Student: The target is HisH from Bacilli, the glutamine-hydrolysing subunit of imidazole glycerol phosphate synthase, and the binder is a 69-residue minibinder.

The target sequence is: MIVIIDYDTGNTKSISKALDFIGLQNKISSDATEISQADGVILPGVGAYPEAMKELTRRGLNKTLKEIAAGGKPILGVCLGMQLLLESSNEHSFTNGLGLIPGHVEKLPEDPEFAVPHMGWNQLQIKRATPLTKQLDGEYVYYVHSYYANCPEEYIIATSGYSIEVPGMINKGNIYGAQFHPEKSGQIGLEILKGFKEVTYSCKSSQQ

The starting binder is: MTKKEKIYNQGTKLLSGDPKAFEQAKKNGFSPKEVKKMQKYAAEQTEEGQDKILDIIFDFLEKLDDDDN

In silico complex, binder last:
């Protein structure tokens, strides 16, 4: 079962319905025990980084996420949820993040040719093959964000051009992030979610 | 792609307000009321509006299963 973490953010229902559509059993939960017992976890999020980290910390879910990550449980952060996986953000004010993947969240550069927020369909360039990135090179996904992950190249598995080379997807071990919204990215987004299913259940088969 | 997957894929183009996507939604059988709501939500250019569009799409897809039975 996939658990979608509910920490009082929007977007949990849309992700759950997308998982239902591909036949992937899931539950929206804020309960640390249910999250710890999940086969894999999706960390969603929209809105501001400081408020999201405040809410995760208030619920003790920051500790739960660090524990399950250390235990090897697959995690997928979506949009703001991807950014929360990093060490910090300067959105509105400096905020420490989950620190699961090295890097820092920064505002997209001011560039008169490229509006902020980055909003709309943009092309993926795959940097490293994973179950989530296979056969996606050149395909389009839906972005809506004003901040981006400034992280070491070794953790960047897909990018899109938008003033700079924007990290579209990141990975370290069992931890994945997507800056775009798979649930809003049509069939390509569904293929990415199927890739997360593969990481979650194929890894379990391999460990047996 | 299945009919439902094709409708879903075409529906996500509505999130950016593409006029061709709204015409395709009409061809796929969305009601005029549903299309008008989705146009209004897309024009807001907000994540909340996009979630409401997705709700309309998924509700439509569920009705297709019932109607096909």
């Amino acid at each position: 079962m996939i658990v979608i973490i509910d920490y009082d953010t929007g977007n949990t229902k849309s992700i759950s319905k997308a998982l239902d559509f591909i036949g992937l059993q899931n539950k929206i939960s804020s309960d640390a025990t249910e999250i710890s017992q999940a086969d894999g976890v999706i960390l969603p999020g929209v809105g501001a980084y400081p408020e999201a980290m405040k809410e995760l910390t208030r619920r003790g879910l920051n500790k739960t996420l660090k524990e399950i990550a250390a235990g090897g449980k697959p995690i997928l952060g979506v949009c703001l949820g991807m950014q929360l996986l990093l060490e910090s953000s300067n959105e509105h004010s400096f905020t420490n993040g989950l620190g699961l993947i090295p890097g820092h969240v920064e505002k997209l550069p001011e560039d008169p040719e490229f509006a902020v927020p980055h909003m709309g369909w943009n092309q993926l360039q795959i940097k490293r093959a994973t179950p989530l990135t296979k056969q996606l090179d050149g395909e389009y996904v839906y972005y809506v964000h004003s901040y981006y992950a400034n992280c070491p190249e070794e953790y960047i598995i897909a990018t899109s051009g938008y003033s700079i080379e924007v990290p579209g997807m990141i990975n370290k071990g069992n931890i994945y992030g997507a800056q775009f919204h798979p649930e809003k990215s049509g069939q390509i987004g569904l293929e990415i979610l199927k890739g997360f299913k593969e990481v979650t259940y194929s890894c379990k088969s391999s460990q047996q | 792609m299945t009919k439902k997957e094709k409708i879903y894929n075409q529906g996500t183009k509505l999130l950016s307000g593409d006029p061709k996507a709204f015409e395709q939604a009409k061809k796929n059988g969305f009601s005029p009321k549903e299309v008008k709501k989705m146009q209004k939500y897309a024009a807001e250019q907000t994540e909340e509006g996009q979630d409401k569009i997705l709700d309309i799409i998924f509700d439509f897809l569920e009705k297709l299963d019932d109607d096909d039975n």

What does the site look like?

Tutor: It combines a helical stretch of the target carrying S14, K17 and F21, another around E183, K184 and Q187, and strands bearing M119, W121, Y142 and V144. The binder meets it mainly with helices 1 and 4. All effects on binding described here come from predicted structures, not from experiments. We compare each design with the working design, the best so far, beginning with the starting binder.

Student: What does S16Y/E47F do to the binder?

Tutor: Predicted binding is essentially unchanged, so neither mutation is kept. Binder loop residue S16 only grazes target W121, whereas tyrosine rests against W121 and Y142 and hydrogen-bonds to the K184 backbone. In helix 4, F47 retains target V144 but gives up glutamate's contact with V46 and hydrogen bond to H181. Binder T12 and D55 also lose contacts, so gains and losses may cancel.

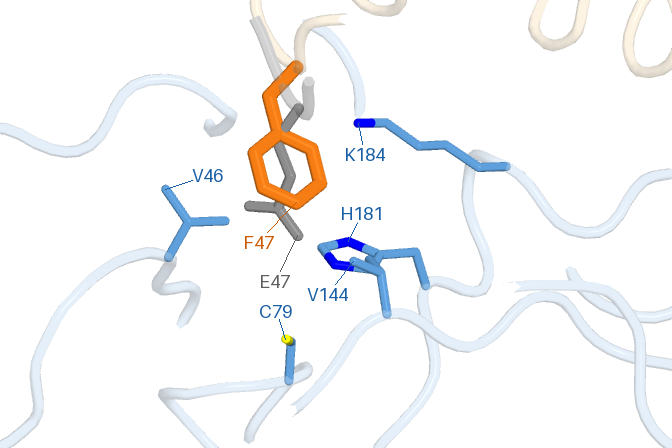
E47F beside target V46, V144 and H181, with the old side chain gray, the new one orange and target residues blue. Each close-up shows one of several predicted models, with close polar atoms joined by dashes; the discussion ignores those that don't recur across predictions.

Student: How about T12W/D59Y?

Tutor: Computed binding goes down. Binder T12, in helix 1, nestles against target W121, K184 and G186, while D59, in helix 4, forms a salt bridge with target K17. The mutant cannot be placed reliably, so crowding by tryptophan and loss of the charge pair are only possible causes.

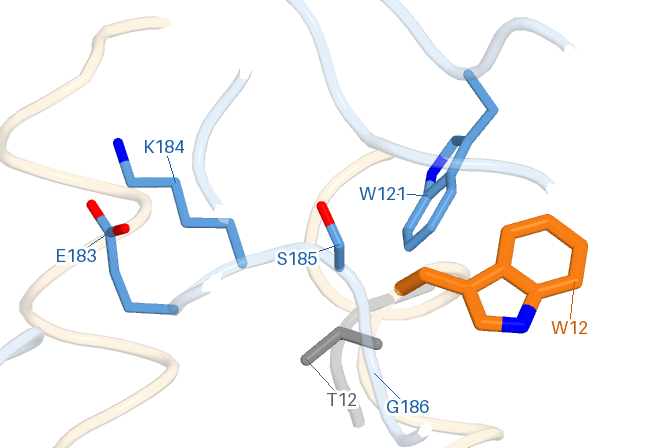
T12W with target W121, K184 and G186.

Student: And S16Q/E47K?

Tutor: This pair is predicted to be damaging, and no dependable bound arrangement emerges. Reversing the charge at binder position 47, beside target V46, V144 and H181, may be unfavorable, but its effect cannot be separated from that of glutamine near target W121.

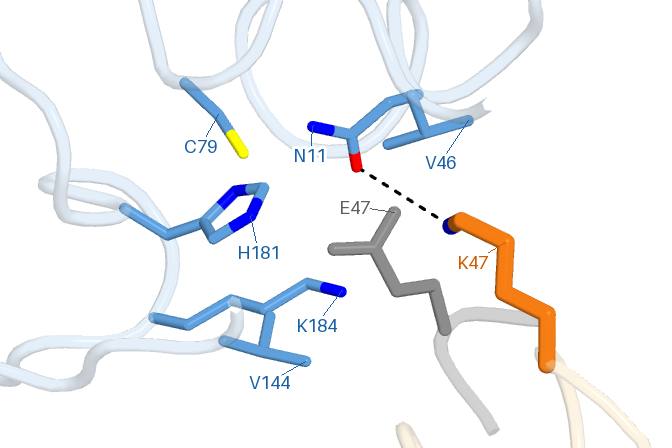
E47K among target V46, V144, H181 and K184.

Student: What happens with Y8F/T12S?

Tutor: It is predicted to be tolerated, without a gain, so the working design stays. In helix 1, F8 keeps target G186 and L190 but loses F21 and the hydrogen bond to the E183 backbone. The smaller S12 retains only target W121, and binder E47 loses its bond to target H181. Apparently these hydrogen bonds are dispensable in this setting.

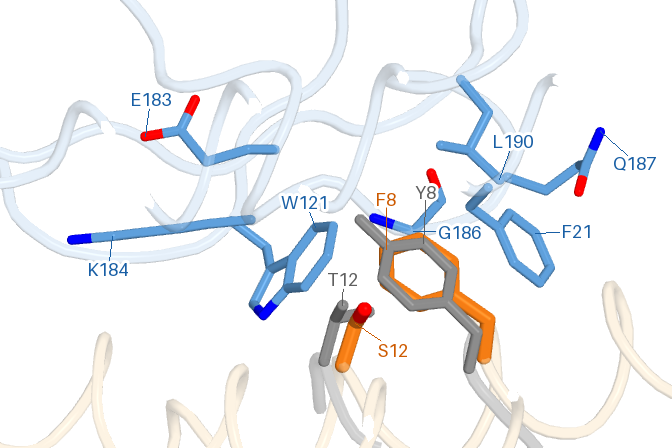
Y8F/T12S with target F21, W121, E183, G186 and L190.

Student: What about M1Q/L54K?

Tutor: Predicted binding is reduced. The binder's terminal M1 lies against target Q187, and L54, in helix 4, against target K184. Setting a lysine beside another lysine could cause repulsion, though the mutant's position is uncertain and M1Q may contribute.

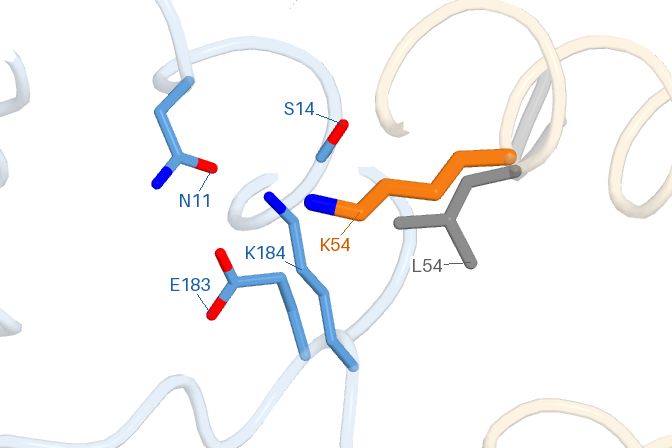
L54K laid onto the earlier design's pose, near target S14, E183 and K184.

Student: How does K13D/D51N fare?

Tutor: Computed binding falls, leaving no trustworthy complex to inspect. Binder K13, in helix 1, normally leans on target W121, while D51, in helix 4, hydrogen-bonds to target S14 and pairs with K184. Neutral asparagine cannot keep that salt bridge, and a short aspartate may reach the tryptophan poorly; either could matter.

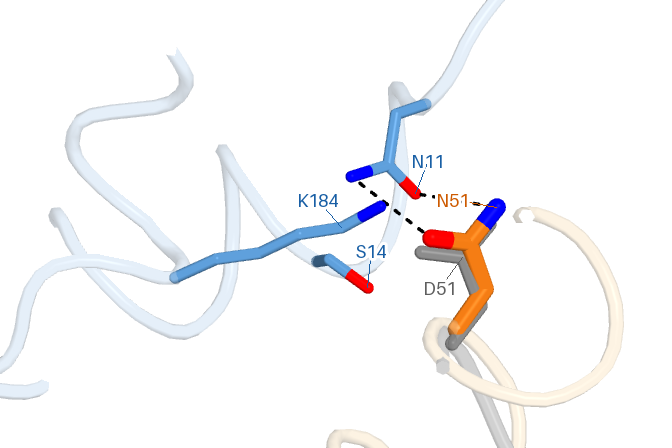
D51N beside target N11, S14 and K184.

Student: What comes of S16D/Q50L?

Tutor: Predicted binding is greatly improved, and this becomes the working design. Binder Q50, in helix 4, both touches and hydrogen-bonds to target Y142 and K184. Leucine keeps the packing without the bonds, suggesting that the aromatic ring and lysine's hydrocarbon stem suit a nonpolar neighbor. Binder D16 only skims target G120, W121 and Y142, but the gain belongs to the pair.

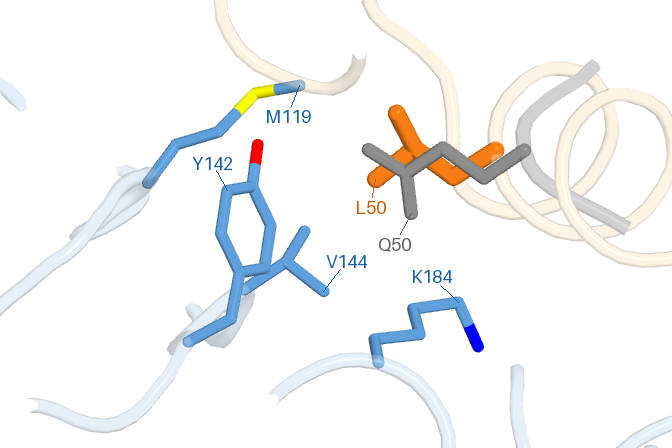
Q50L with target M119, Y142, V144 and K184.

Student: What does E47I/D65P do on that background?

Tutor: Computed binding goes up, and both mutations are carried forward. Binder I47 sits against target V46 and V144, as glutamate does, but has no hydrogen bond to H181. A branched hydrocarbon plausibly matches those valines better. Binder L54 also gains contact with target E183. Loop position 65 has no lasting target contact before or after, although an indirect effect of proline is possible.

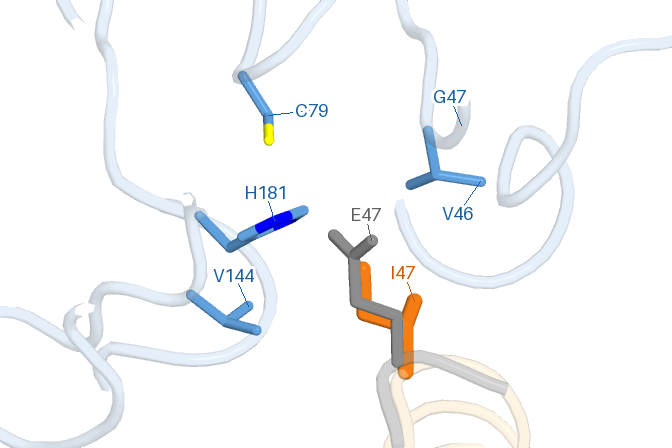
E47I beside target V46, V144 and H181.

Student: And L14T/Q45N?

Tutor: The pair is predicted to be advantageous and joins the working design. Binder position 14, in helix 1, makes no persistent target contact with either side chain, and loop position 45 touches target M119 with both. Elsewhere, binder K13 picks up contact with target W121, while binder D55 stops packing against target K13. These shifts do not clearly explain the gain.

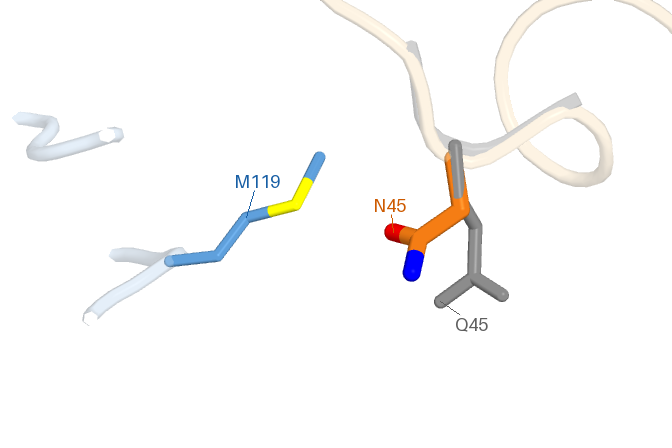
Q45N next to target M119.

Student: What is the result of K13M/T46L?

Tutor: Computed binding drops sharply. Binder M13 lies against target W121 just as lysine does, and loop position 46 loses only a faint contact with target M119. The contacts leave so large a fall unexplained.

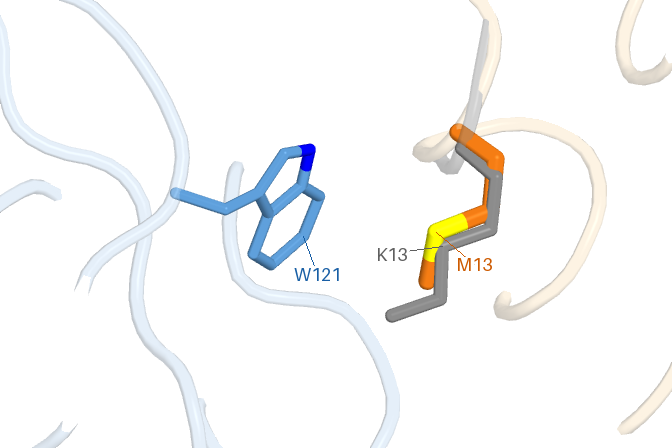
K13M next to target W121.

Student: How about E5D/L54F?

Tutor: Predicted binding is strongly reduced, with no reliable placement of the binder. In the working design, E5 in helix 1 touches target F21 and Q187 and forms a salt bridge with K194, while L54 fits against target E183 and K184. Aspartate may be too short for the first role, or phenylalanine too bulky for the second.

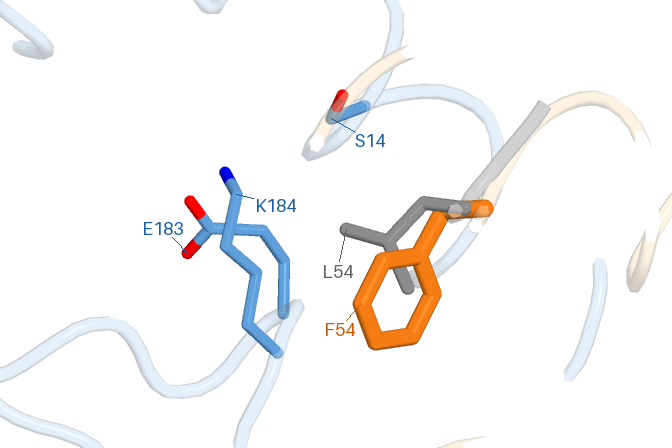
L54F with target S14, E183 and K184.

Student: What does Y8L/K13Y give?

Tutor: It is predicted to be very damaging. Binder L8 keeps target F21 and L190 but loses G186 and the E183 backbone bond. Since the tolerated design containing F8 also lacks that bond, losing the ring is a likelier cause. Binder Y13 still meets target W121 but could share responsibility. The salt bridge from binder E5 to target K194 also disappears, while binder D16 gains a hydrogen bond to target Y142.

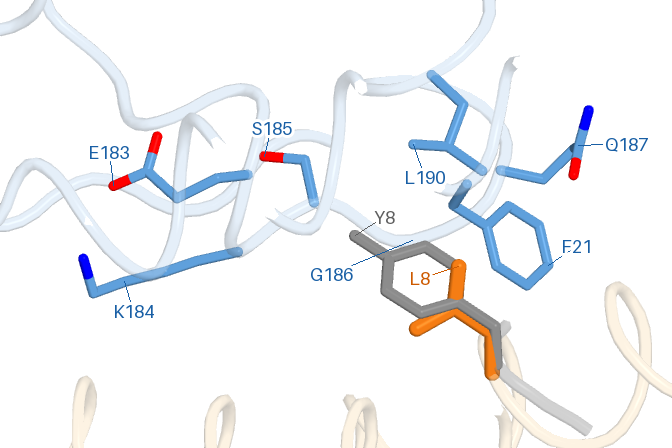
Y8L among target F21, E183, G186 and L190.

Student: And E5L/T12D?

Tutor: Computed binding goes down steeply, and the new contacts cannot be trusted. Leucine at binder position 5 cannot pair with target K194, and aspartate brings a charge to where binder T12 meets target W121 and G186. With serine tolerated earlier, position 12 may prefer something small and neutral.

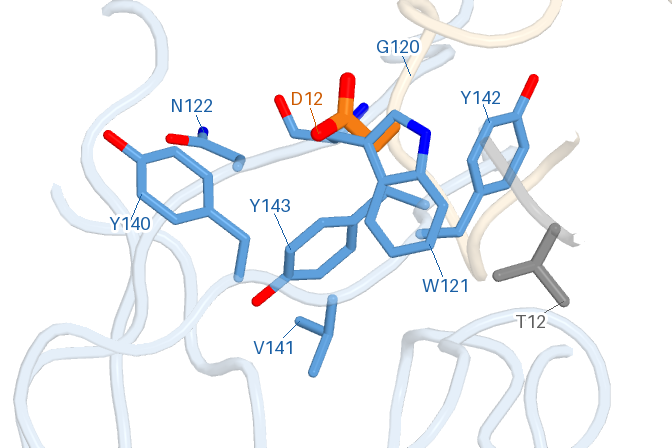
T12D laid onto the earlier design's pose, near target G120, W121 and Y142.

Student: What happens with L50D/D51S?

Tutor: Predicted binding is much reduced, and the binder finds no convincing placement. L50D puts a carboxylate where leucine covers target Y142 and K184, while D51S removes the charge that pairs with target K184. Shifting the acid along by a residue probably replaces neither interaction.

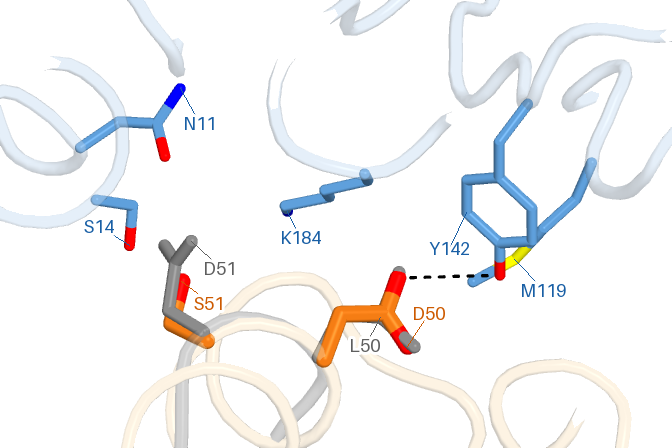
L50D/D51S with target S14, M119, Y142 and K184.

Student: How does N9L/L54I do?

Tutor: This pair is predicted to be severely damaging, with the bound geometry unresolved. Binder N9, in helix 1, touches target Q187 and hydrogen-bonds to its backbone, a bond no leucine side chain can make. Isoleucine at binder position 54 stays nonpolar but branches nearer the backbone, which might spoil the fit against target E183 and K184.

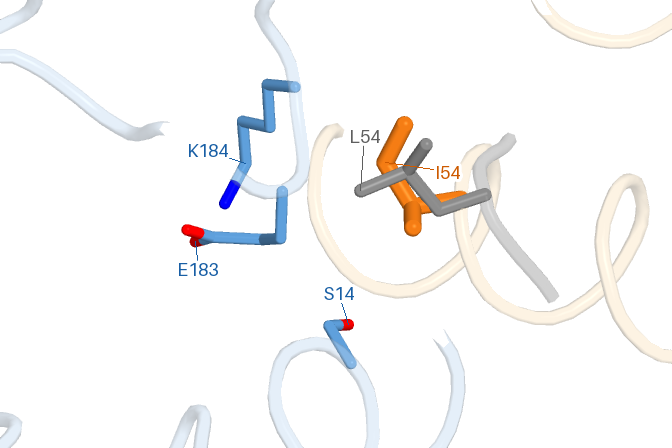
L54I beside target S14, E183 and K184.

Student: What about L15V/N45A?

Tutor: Computed binding declines. In helix 1, L15 touches target Y142 and K184, whereas valine touches W121 and Y142. Binder A45 only brushes target M119, and binder T12 trades its contact with target W121 for a hydrogen bond to the G186 backbone. The shorter side chains may cover the site less well.

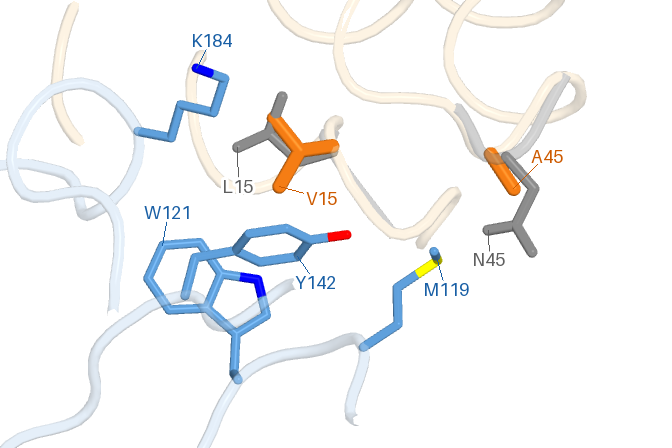
L15V/N45A with target M119, W121, Y142 and K184.

Student: Which design comes out best overall?

Tutor: The one carrying S16D/Q50L, E47I/D65P and L14T/Q45N. Its predicted binding is greatly improved over the start, and its interface is modelled with confidence.

Its sequence is: MTKKEKIYNQGTKTLDGDPKAFEQAKKNGFSPKEVKKMQKYAAENTIEGLDKILDIIFDFLEKLPDDDN

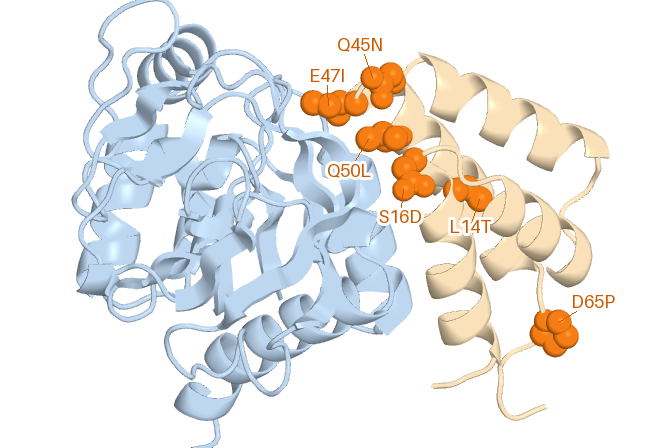
The whole final complex, with the target pale blue, the binder pale orange and side chains that differ from the start as orange spheres.

Student: So what does this target want from a binder?

Tutor: In helix 4, the predictions favor aliphatic side chains: I47 against target V46 and V144, L50 against Y142 and K184, and L54 against E183 and K184. Acids complement the target's lysines, with binder D51 meeting K184, D55 meeting K13 and K17, and D59 meeting K17. Binder F58 and L61 cover target F21, though neither is varied here.

In helix 1, they favor glutamate at position 5 reaching target K194, an aromatic ring at 8 by target G186 and L190, asparagine at 9 for the target's Q187 backbone, and a small neutral residue at 12. The preferred design also has K13 and D16 against target W121, L15 against Y142 and K184, and N45 against M119.

The predictions disfavor designs that put charge at binder positions 12, 50 or 54, place lysine at 47, remove the acid at 51, replace K13 or reshape L54. Because the mutations come in pairs, each preference is an inference, but together they point to closely fitted nonpolar packing around target Y142, V144 and K184, with the neighboring salt bridges preserved.